User: The target is a bacterial PilZ domain-containing protein. Where does this 66-residue minibinder sit on it?

Target sequence: MRLTIEPKKEIYVLVNGKNIIKSRFHQTLPNDFFSIEQTKPHLEENHVNEIVLVSYSTNGENKKGRFGFEARIKAITSDRLVILHKLNDPAACELRSWPRIRHNLLPNIHASCQKKESQVVDVSCNGAHMILYESDTSSKIGAAVKLNFVFDDGEVNIEGQILRKWKDSFHRTHIAISFSEDNDISRFIY

Starting binder: HPRLPLSALGEAFLGLLLTMYRRMRRRGGFDARARAELRARWRFYARYLGGATFEQVLAELRERAQ

Computed backbone of the complex, before any changes:
């Protein structure tokens, strides 16, 4: 699928699962390639062939929201461009901004929902996908819930709203939660 | 006539040059100043273009811009 990002649009690149770097979109290229402006800190030749997550927002007439996709760094040029190869189609985040930060990129995250321990599947600045360890008879779609996220260097308490609830094939209860971006979680996950 | 044999990455770099070439043609044609500017840009990408000379690349750009 062809990228529809305007030139000079701000984008974010997640490198090595840890480092978020800011850049600007330059140009869509043939064969699912695209270029971005060289970042700060610079991407160097040793980053060539690394897979990165790319995130951007759009207010375009056709689609609004935050989108993201995976890409591979293919070249770094002397005229300060980085050439990347798009690996999958951009996806909209229905419950949270992209990129999704999966728990394997944040291995030391501990979480609870209504003071009961929970597993984080992924989390963003405005949403989370969690698995509840205990049966929960009080969690209804639309309900307000109190979330606690503990990181190595801090802790965040967030009030969110359950948007979806379902069970998987192992009978574990999943919840999709939205919350306001006016919290501090982005300091720990981006 | 025969296509310049480029890898997928080479096609991407040709795409960068093609955008620049089309812009130059729309601004009043492709004069000696525009040609020199395009050649300067081509030098940054040359190692990805399969050993093609600037003249070979320019011929390909003209073909694709038609």
């Amino acid at each position: 699928m062809r990228l529809t990002i305007e030139p000079k649009k701000e984008i974010y690149v997640l490198v090595n699962g840890k480092n978020i770097i800011k850049s600007r979109f330059h140009q869509t290229l043939p064969n699912d390639f695209f270029s971005i402006e060289q970042t700060k800190p610079h991407l160097e030749e040793n980053h060539v062939n690394e897979i990165v997550l790319v995130s951007y927002s759009t207010n375009g007439e056709n689609k609004k929201g935050r989108f993201g996709f995976e890409a591979r760094i293919k070249a770094i040029t002397s005229d300060r461009l980085v050439i990347l190869h798009k690996l999958n189609d951009p996806a909209a985040c229905e419950l949270r901004s992209w990129p999704r930060i999966r728990h394997n990129l944040l291995p030391n995250i501990h979480a609870s929902c209504q003071k009961k321990e929970s597993q984080v599947v992924d989390v963003s600045c405005n949403g989370a996908h969690m698995i509840l360890y205990e049966s929960d008879t009080s969690s209804k779609i639309g309900a307000a819930v109190k979330l606690n996220f503990v990181f190595d260097d801090g802790e965040v308490n967030i009030e969110g709203q359950i948007l979806r609830k379902w069970k998987d094939s192992f009978h574990r209860t999943h919840i999709a939660i939205s919350f306001s971006e006016d919290n501090d979680i982005s300091r720990f996950i981006y | 006539h025969p296509r310049l044999p480029l890898s997928a990455l080479g096609e991407a770099f040709l795409g960068l040059l093609l955008t620049m070439y089309r812009r130059m043609r729309r601004r009043g044609g492709f004069d000696a100043r525009a040609r020199a500017e395009l050649r300067a840009r081509w030098r940054f990408y040359a190692r990805y273009l399969g050993g093609a000379t600037f003249e070979q690349v320019l011929a390909e750009l003209r073909e694709r811009a038609q």

Reply: The site is mostly β-strand, with hydrophobic target residues L29, F33, A75, L81 and I83 alongside polar Q27, N31, T77, S78, D79 and E45. The binder covers it with two helices. Every structure and binding effect described here is a computational prediction, with no measurement behind it. Each round is compared with the reference, meaning the best design so far.

User: What does the mutation R41F do in round 1?

Reply: It is predicted to be very harmful. In the reference, R41 on binder helix 2 lies against target D79 and forms a salt bridge with it. Phenylalanine has no charge to offer that carboxylate, which may be why the variant cannot be placed reliably on the target. The starting design stays the reference.

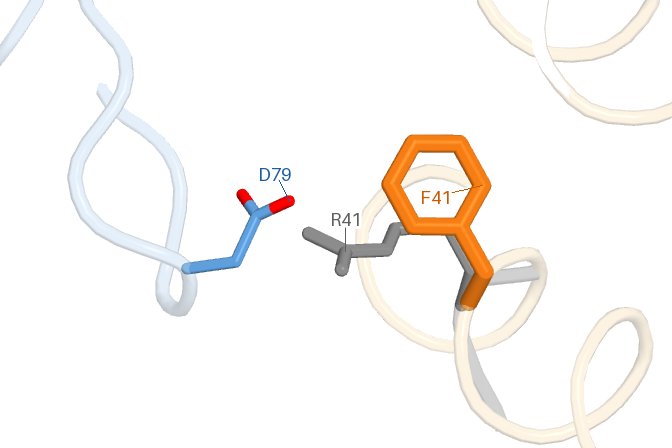
R41F near target D79, with the variant laid onto the earlier pose, the old side chain in gray, the new in orange and the target in blue. Here and below, any dashes link polar atoms that lie close in one sampled model; a bond that most other predictions lack is treated as absent in the text.

User: What about L16F, R41H and R47Y together in round 2?

Reply: This combination is predicted to be severely damaging and is dropped. L16 on binder helix 1 normally nestles against target Q27, L29 and L81, while binder R41 and R47 pair with target D79 and E45. No dependable binding mode emerges afterward. Crowding by the phenylalanine and loss of positive charge are both plausible causes, but this round cannot separate them.

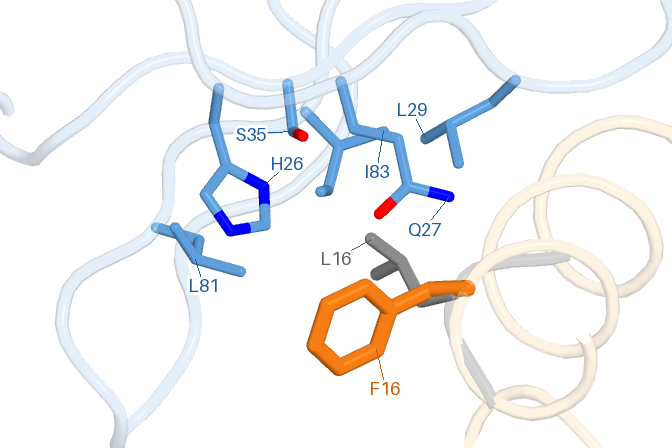
L16F, overlaid on the earlier pose, among target residues including Q27, L29, L81 and I83.

User: Round 3 combines G15T, L16S and R47K. How does it fare?

Reply: The set is predicted to be strongly harmful, so the reference stands. Binder G15, on helix 1, only grazes target Q27, L29 and P30, and threonine adds bulk there. Serine removes most of the hydrophobic side chain of binder L16, while lysine keeps the charge of R47 with a different reach. The variant's placement is uncertain, and no single mutation can be blamed.

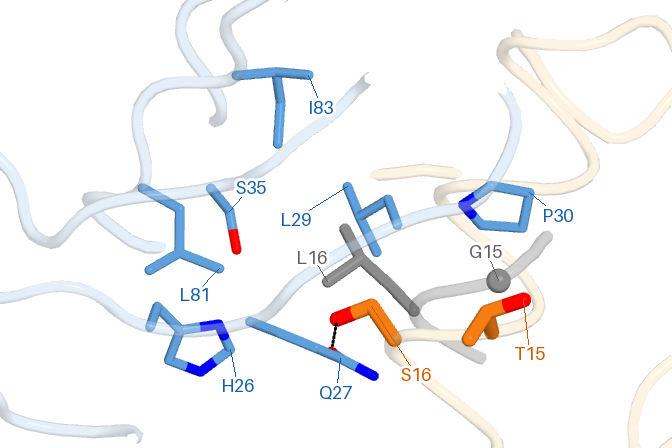
L16S and G15T, with nearby target residues including Q27, L29, P30 and L81.

User: And F44Y in round 4?

Reply: It is predicted to be harmless, with essentially no change. On binder helix 2, either ring rests against target S78 and D79, and the added hydroxyl appears to contribute little. The reference keeps F44.

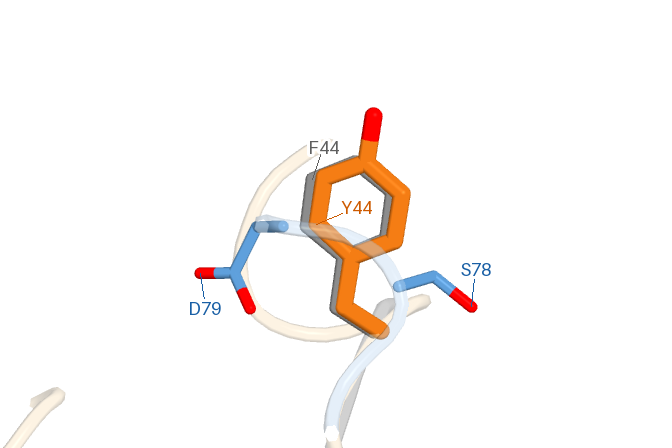
F44Y beside target S78 and D79.

User: What happens with R47Y alone in round 5?

Reply: The prediction is that it does great damage, and it is discarded. R47 on binder helix 2 forms a salt bridge to target E45, which neutral tyrosine cannot replace, and the variant finds no convincing position. That suggests the charge pair matters in this design, though the ring may also fit poorly.

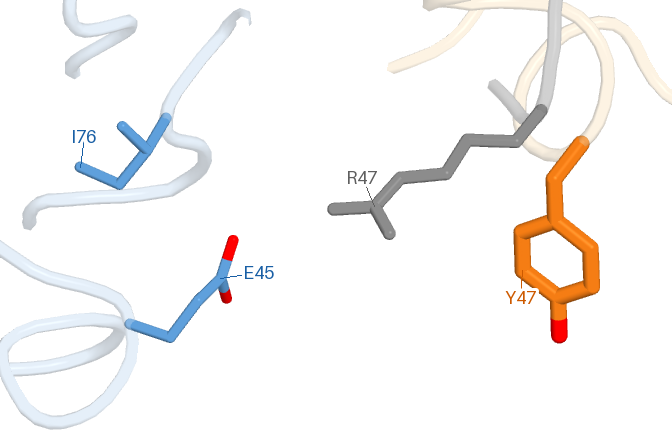
R47Y with target E45 and I76.

User: How do L9D, L16N and T19Y do in round 6?

Reply: Together they are predicted to be highly damaging, and none is kept. All lie on binder helix 1, where L9 touches target F33, L16 covers target L29 and L81, and T19 hydrogen-bonds to target Q27. The variant yields no trustworthy complex. Making two leucines polar while enlarging a small hydrogen-bonding residue could disrupt the whole helix face.

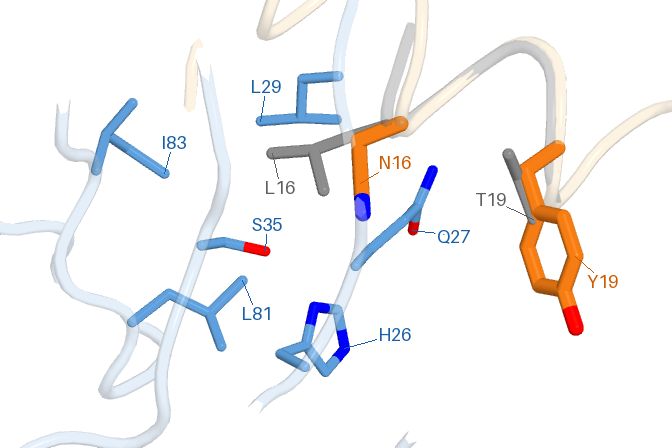
L16N and T19Y, laid onto the earlier pose, near target residues including Q27, L29 and L81.

User: Round 7 is A8V. What is the result?

Reply: A8V is predicted to be very harmful, leaving the reference as it is. At this position on binder helix 1, both alanine and valine contact target N31 and F33, so the contacts do not explain the loss.

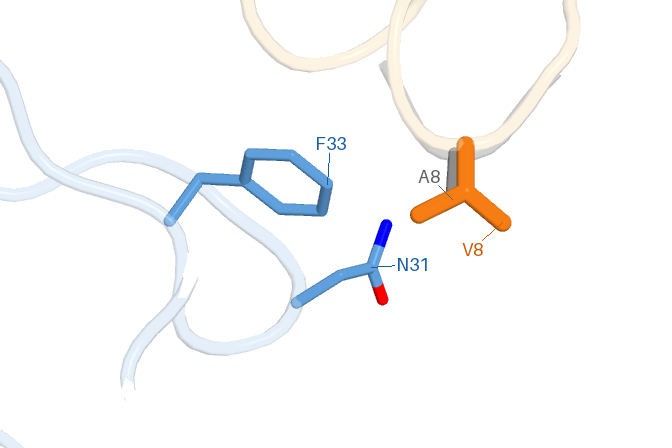
A8V next to target N31 and F33.

User: What about L9D by itself in round 8?

Reply: It is predicted to be severely damaging and is set aside. Binder L9 makes a hydrophobic contact with target F33, and with aspartate the binder has no well-defined placement. A carboxylate is costly to remove from water and is probably a poor partner for that aromatic ring. This mutation alone could account for round 6, although its companions there may also hurt.

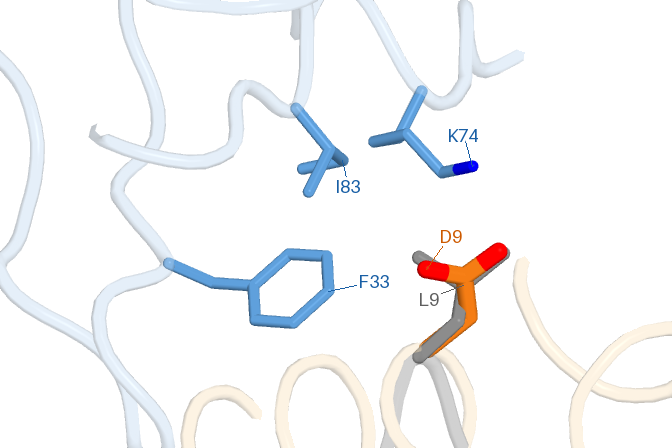
L9D, superposed on the earlier pose, with target F33, K74 and I83.

User: What does P2E do in round 9?

Reply: It is predicted to be helpful, and the variant becomes the reference. Position 2 lies in a loop near the binder's N-terminus, and neither proline nor glutamate keeps a consistent contact with the target. Altered charge or loop flexibility might contribute, but the contacts offer no explanation.

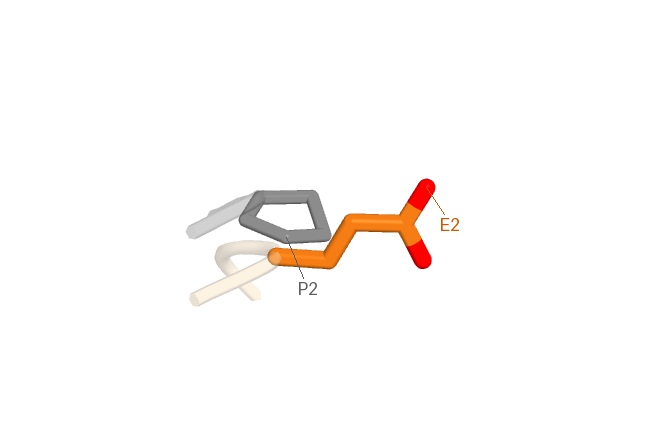
P2E, with no target residue close enough to be drawn.

User: Round 10 adds S7D, A8E and D31N. How does that compare?

Reply: The trio is predicted to be advantageous, and all three join P2E in the reference. Binder positions 7 and 31 sit in loops and have no lasting target contact before or after. Binder E8 touches target N31 and F33, just as alanine does. The gain cannot be traced to a new contact or a single mutation. Still, it suggests that position 8 need not be small, despite the result with valine.

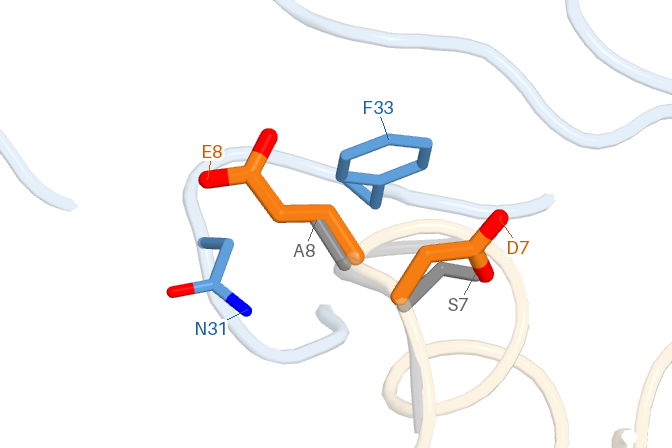
A8E and S7D near target N31 and F33.

User: And F44I in round 11?

Reply: This mutation is predicted to be helpful and is carried forward. Phenylalanine lies against target S78 and D79, whereas isoleucine touches only D79. Meanwhile, binder R41 regains the close packing against target D79 seen in the starting design. A more compact side chain may leave the arginine room to settle on this loop.

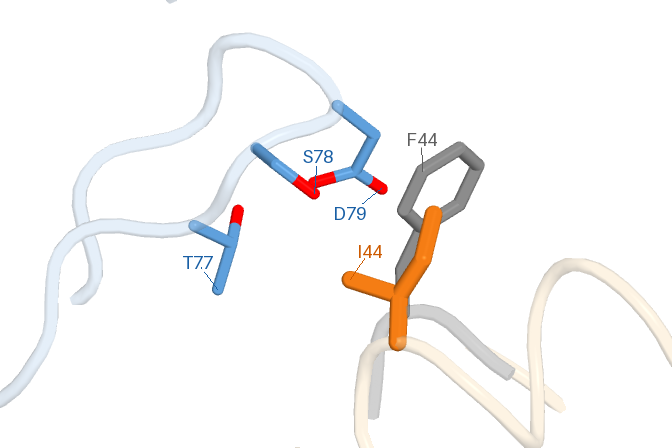
F44I with target T77, S78 and D79.

User: How does L16R fare in round 12?

Reply: It is predicted to be strongly harmful, so leucine stays. In the current reference, binder L16 spans target L29 and L81, but arginine keeps only L29. Binder A12 loses target L29 and gains P30, binder F13 loses target A75 and T77, and binder I44 picks up target T77. A long, charged side chain on this hydrophobic patch seems to shift helix 1 out of its seat.

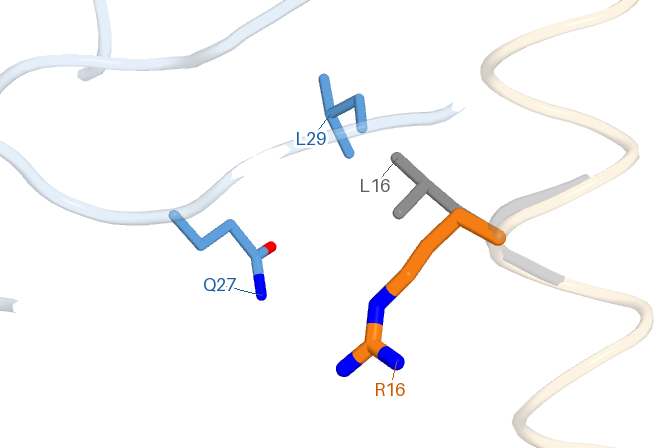
L16R near target Q27 and L29, with the old binder laid onto the new pose.

User: What is the outcome of Y45L in round 13?

Reply: Heavy damage is predicted, and the reference is unchanged. Y45 on binder helix 2 lies against target T77 and D79 and hydrogen-bonds to D79. Leucine has neither the ring nor the hydroxyl, and the variant cannot be positioned with confidence. Either loss could be responsible.

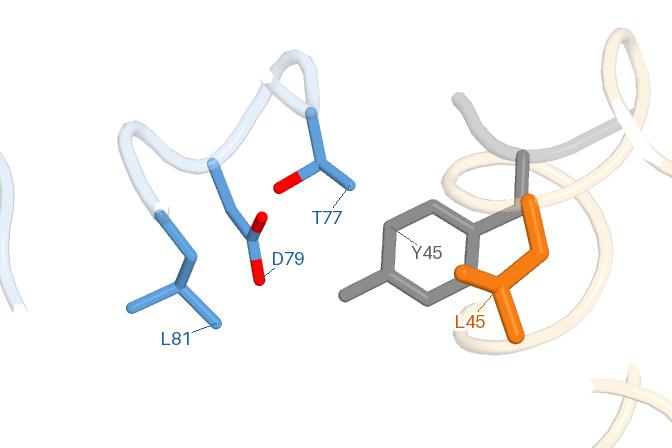
Y45L beside target T77, D79 and L81.

User: Round 14 is L16Q. What happens?

Reply: It is predicted to be very damaging and is not kept. Glutamine still touches target L29 and adds a hydrogen bond to target Q27, but it loses L81. As with arginine, binder A12 leaves target L29, binder F13 leaves target A75 and T77, and binder I44 gains target T77. The new hydrogen bond apparently cannot make up for the lost hydrophobic fit.

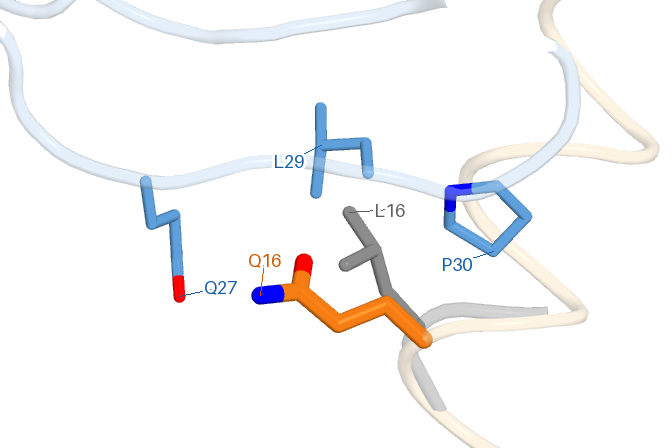
L16Q with target Q27, L29 and P30, the old binder overlaid on the new pose.

User: What about G15V in round 15?

Reply: Valine is predicted to be tolerated, leaving the design about level. Binder G15 now makes a backbone hydrogen bond to target Q27. Valine instead leans on target L29 and P30, and binder E11 also reaches P30. The exchange seems to balance out, and the reference retains glycine.

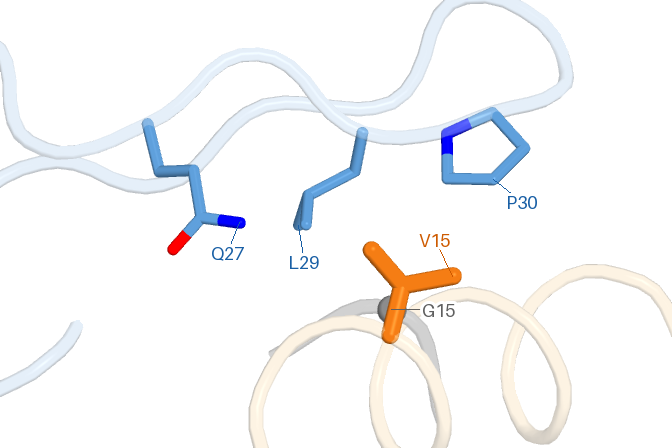
G15V near target Q27, L29 and P30.

User: How do A12E, I44L and R47M do in round 16?

Reply: The combination is predicted to be highly harmful and is dropped. In the reference, binder A12 fits against target L29 and F33, binder I44 contacts target D79, and binder R47 now only brushes target E45. No reliable arrangement is found for the variant. Placing glutamate against two hydrophobic residues is a plausible cause, but none of these mutations is tested alone.

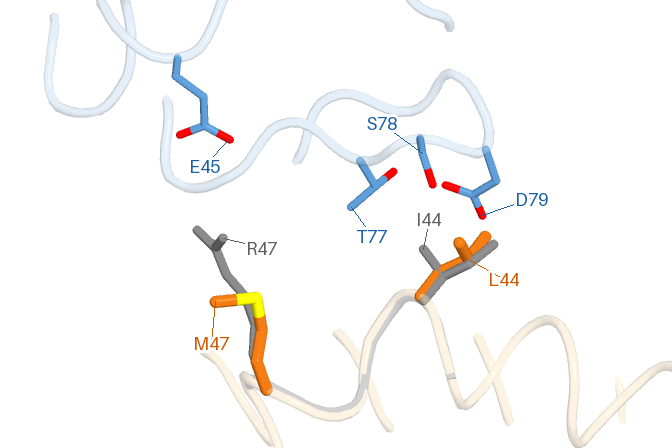
I44L and R47M, laid onto the earlier pose, with target E45, T77, S78 and D79.

User: Which design is best overall?

Reply: The design from round 11, carrying P2E, S7D, A8E, D31N and F44I, is predicted to be far better than the start, and its interface is modelled with confidence.

Final binder: HERLPLDELGEAFLGLLLTMYRRMRRRGGFNARARAELRARWRIYARYLGGATFEQVLAELRERAQ

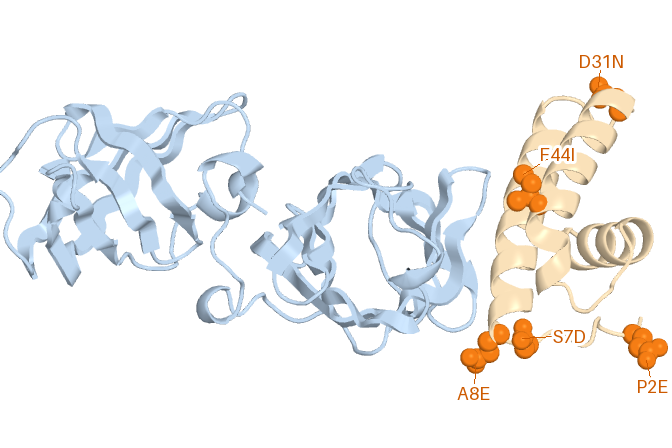
The final complex, with the target in pale blue, the binder in pale orange and the side chains that differ from the start as orange spheres.

User: What does this target want from a binder?

Reply: The predictions favor a hydrophobic face on binder helix 1: L9 against target F33, a small A12 against target L29 and F33, F13 over target A75, T77 and I83, and L16 across target L29 and L81. Binder T19 adds a hydrogen bond to target Q27. The two leucines have the most direct support, since single charged or polar replacements are predicted to be very damaging.

On binder helix 2, they favor a positive R41 and a hydrogen-bonding Y45 around target D79, with isoleucine preferred to an aromatic ring at 44. Binder R47 is worth keeping, although its contact with target E45 fades. Binder position 15 accepts glycine or valine, and acidic residues near the N-terminus accompany gains that the contacts do not explain.

The changes to avoid in the binder are aspartate at 9, charged or polar side chains at 16, valine at 8, leucine at 45, and aromatic replacements for the arginines at 41 and 47.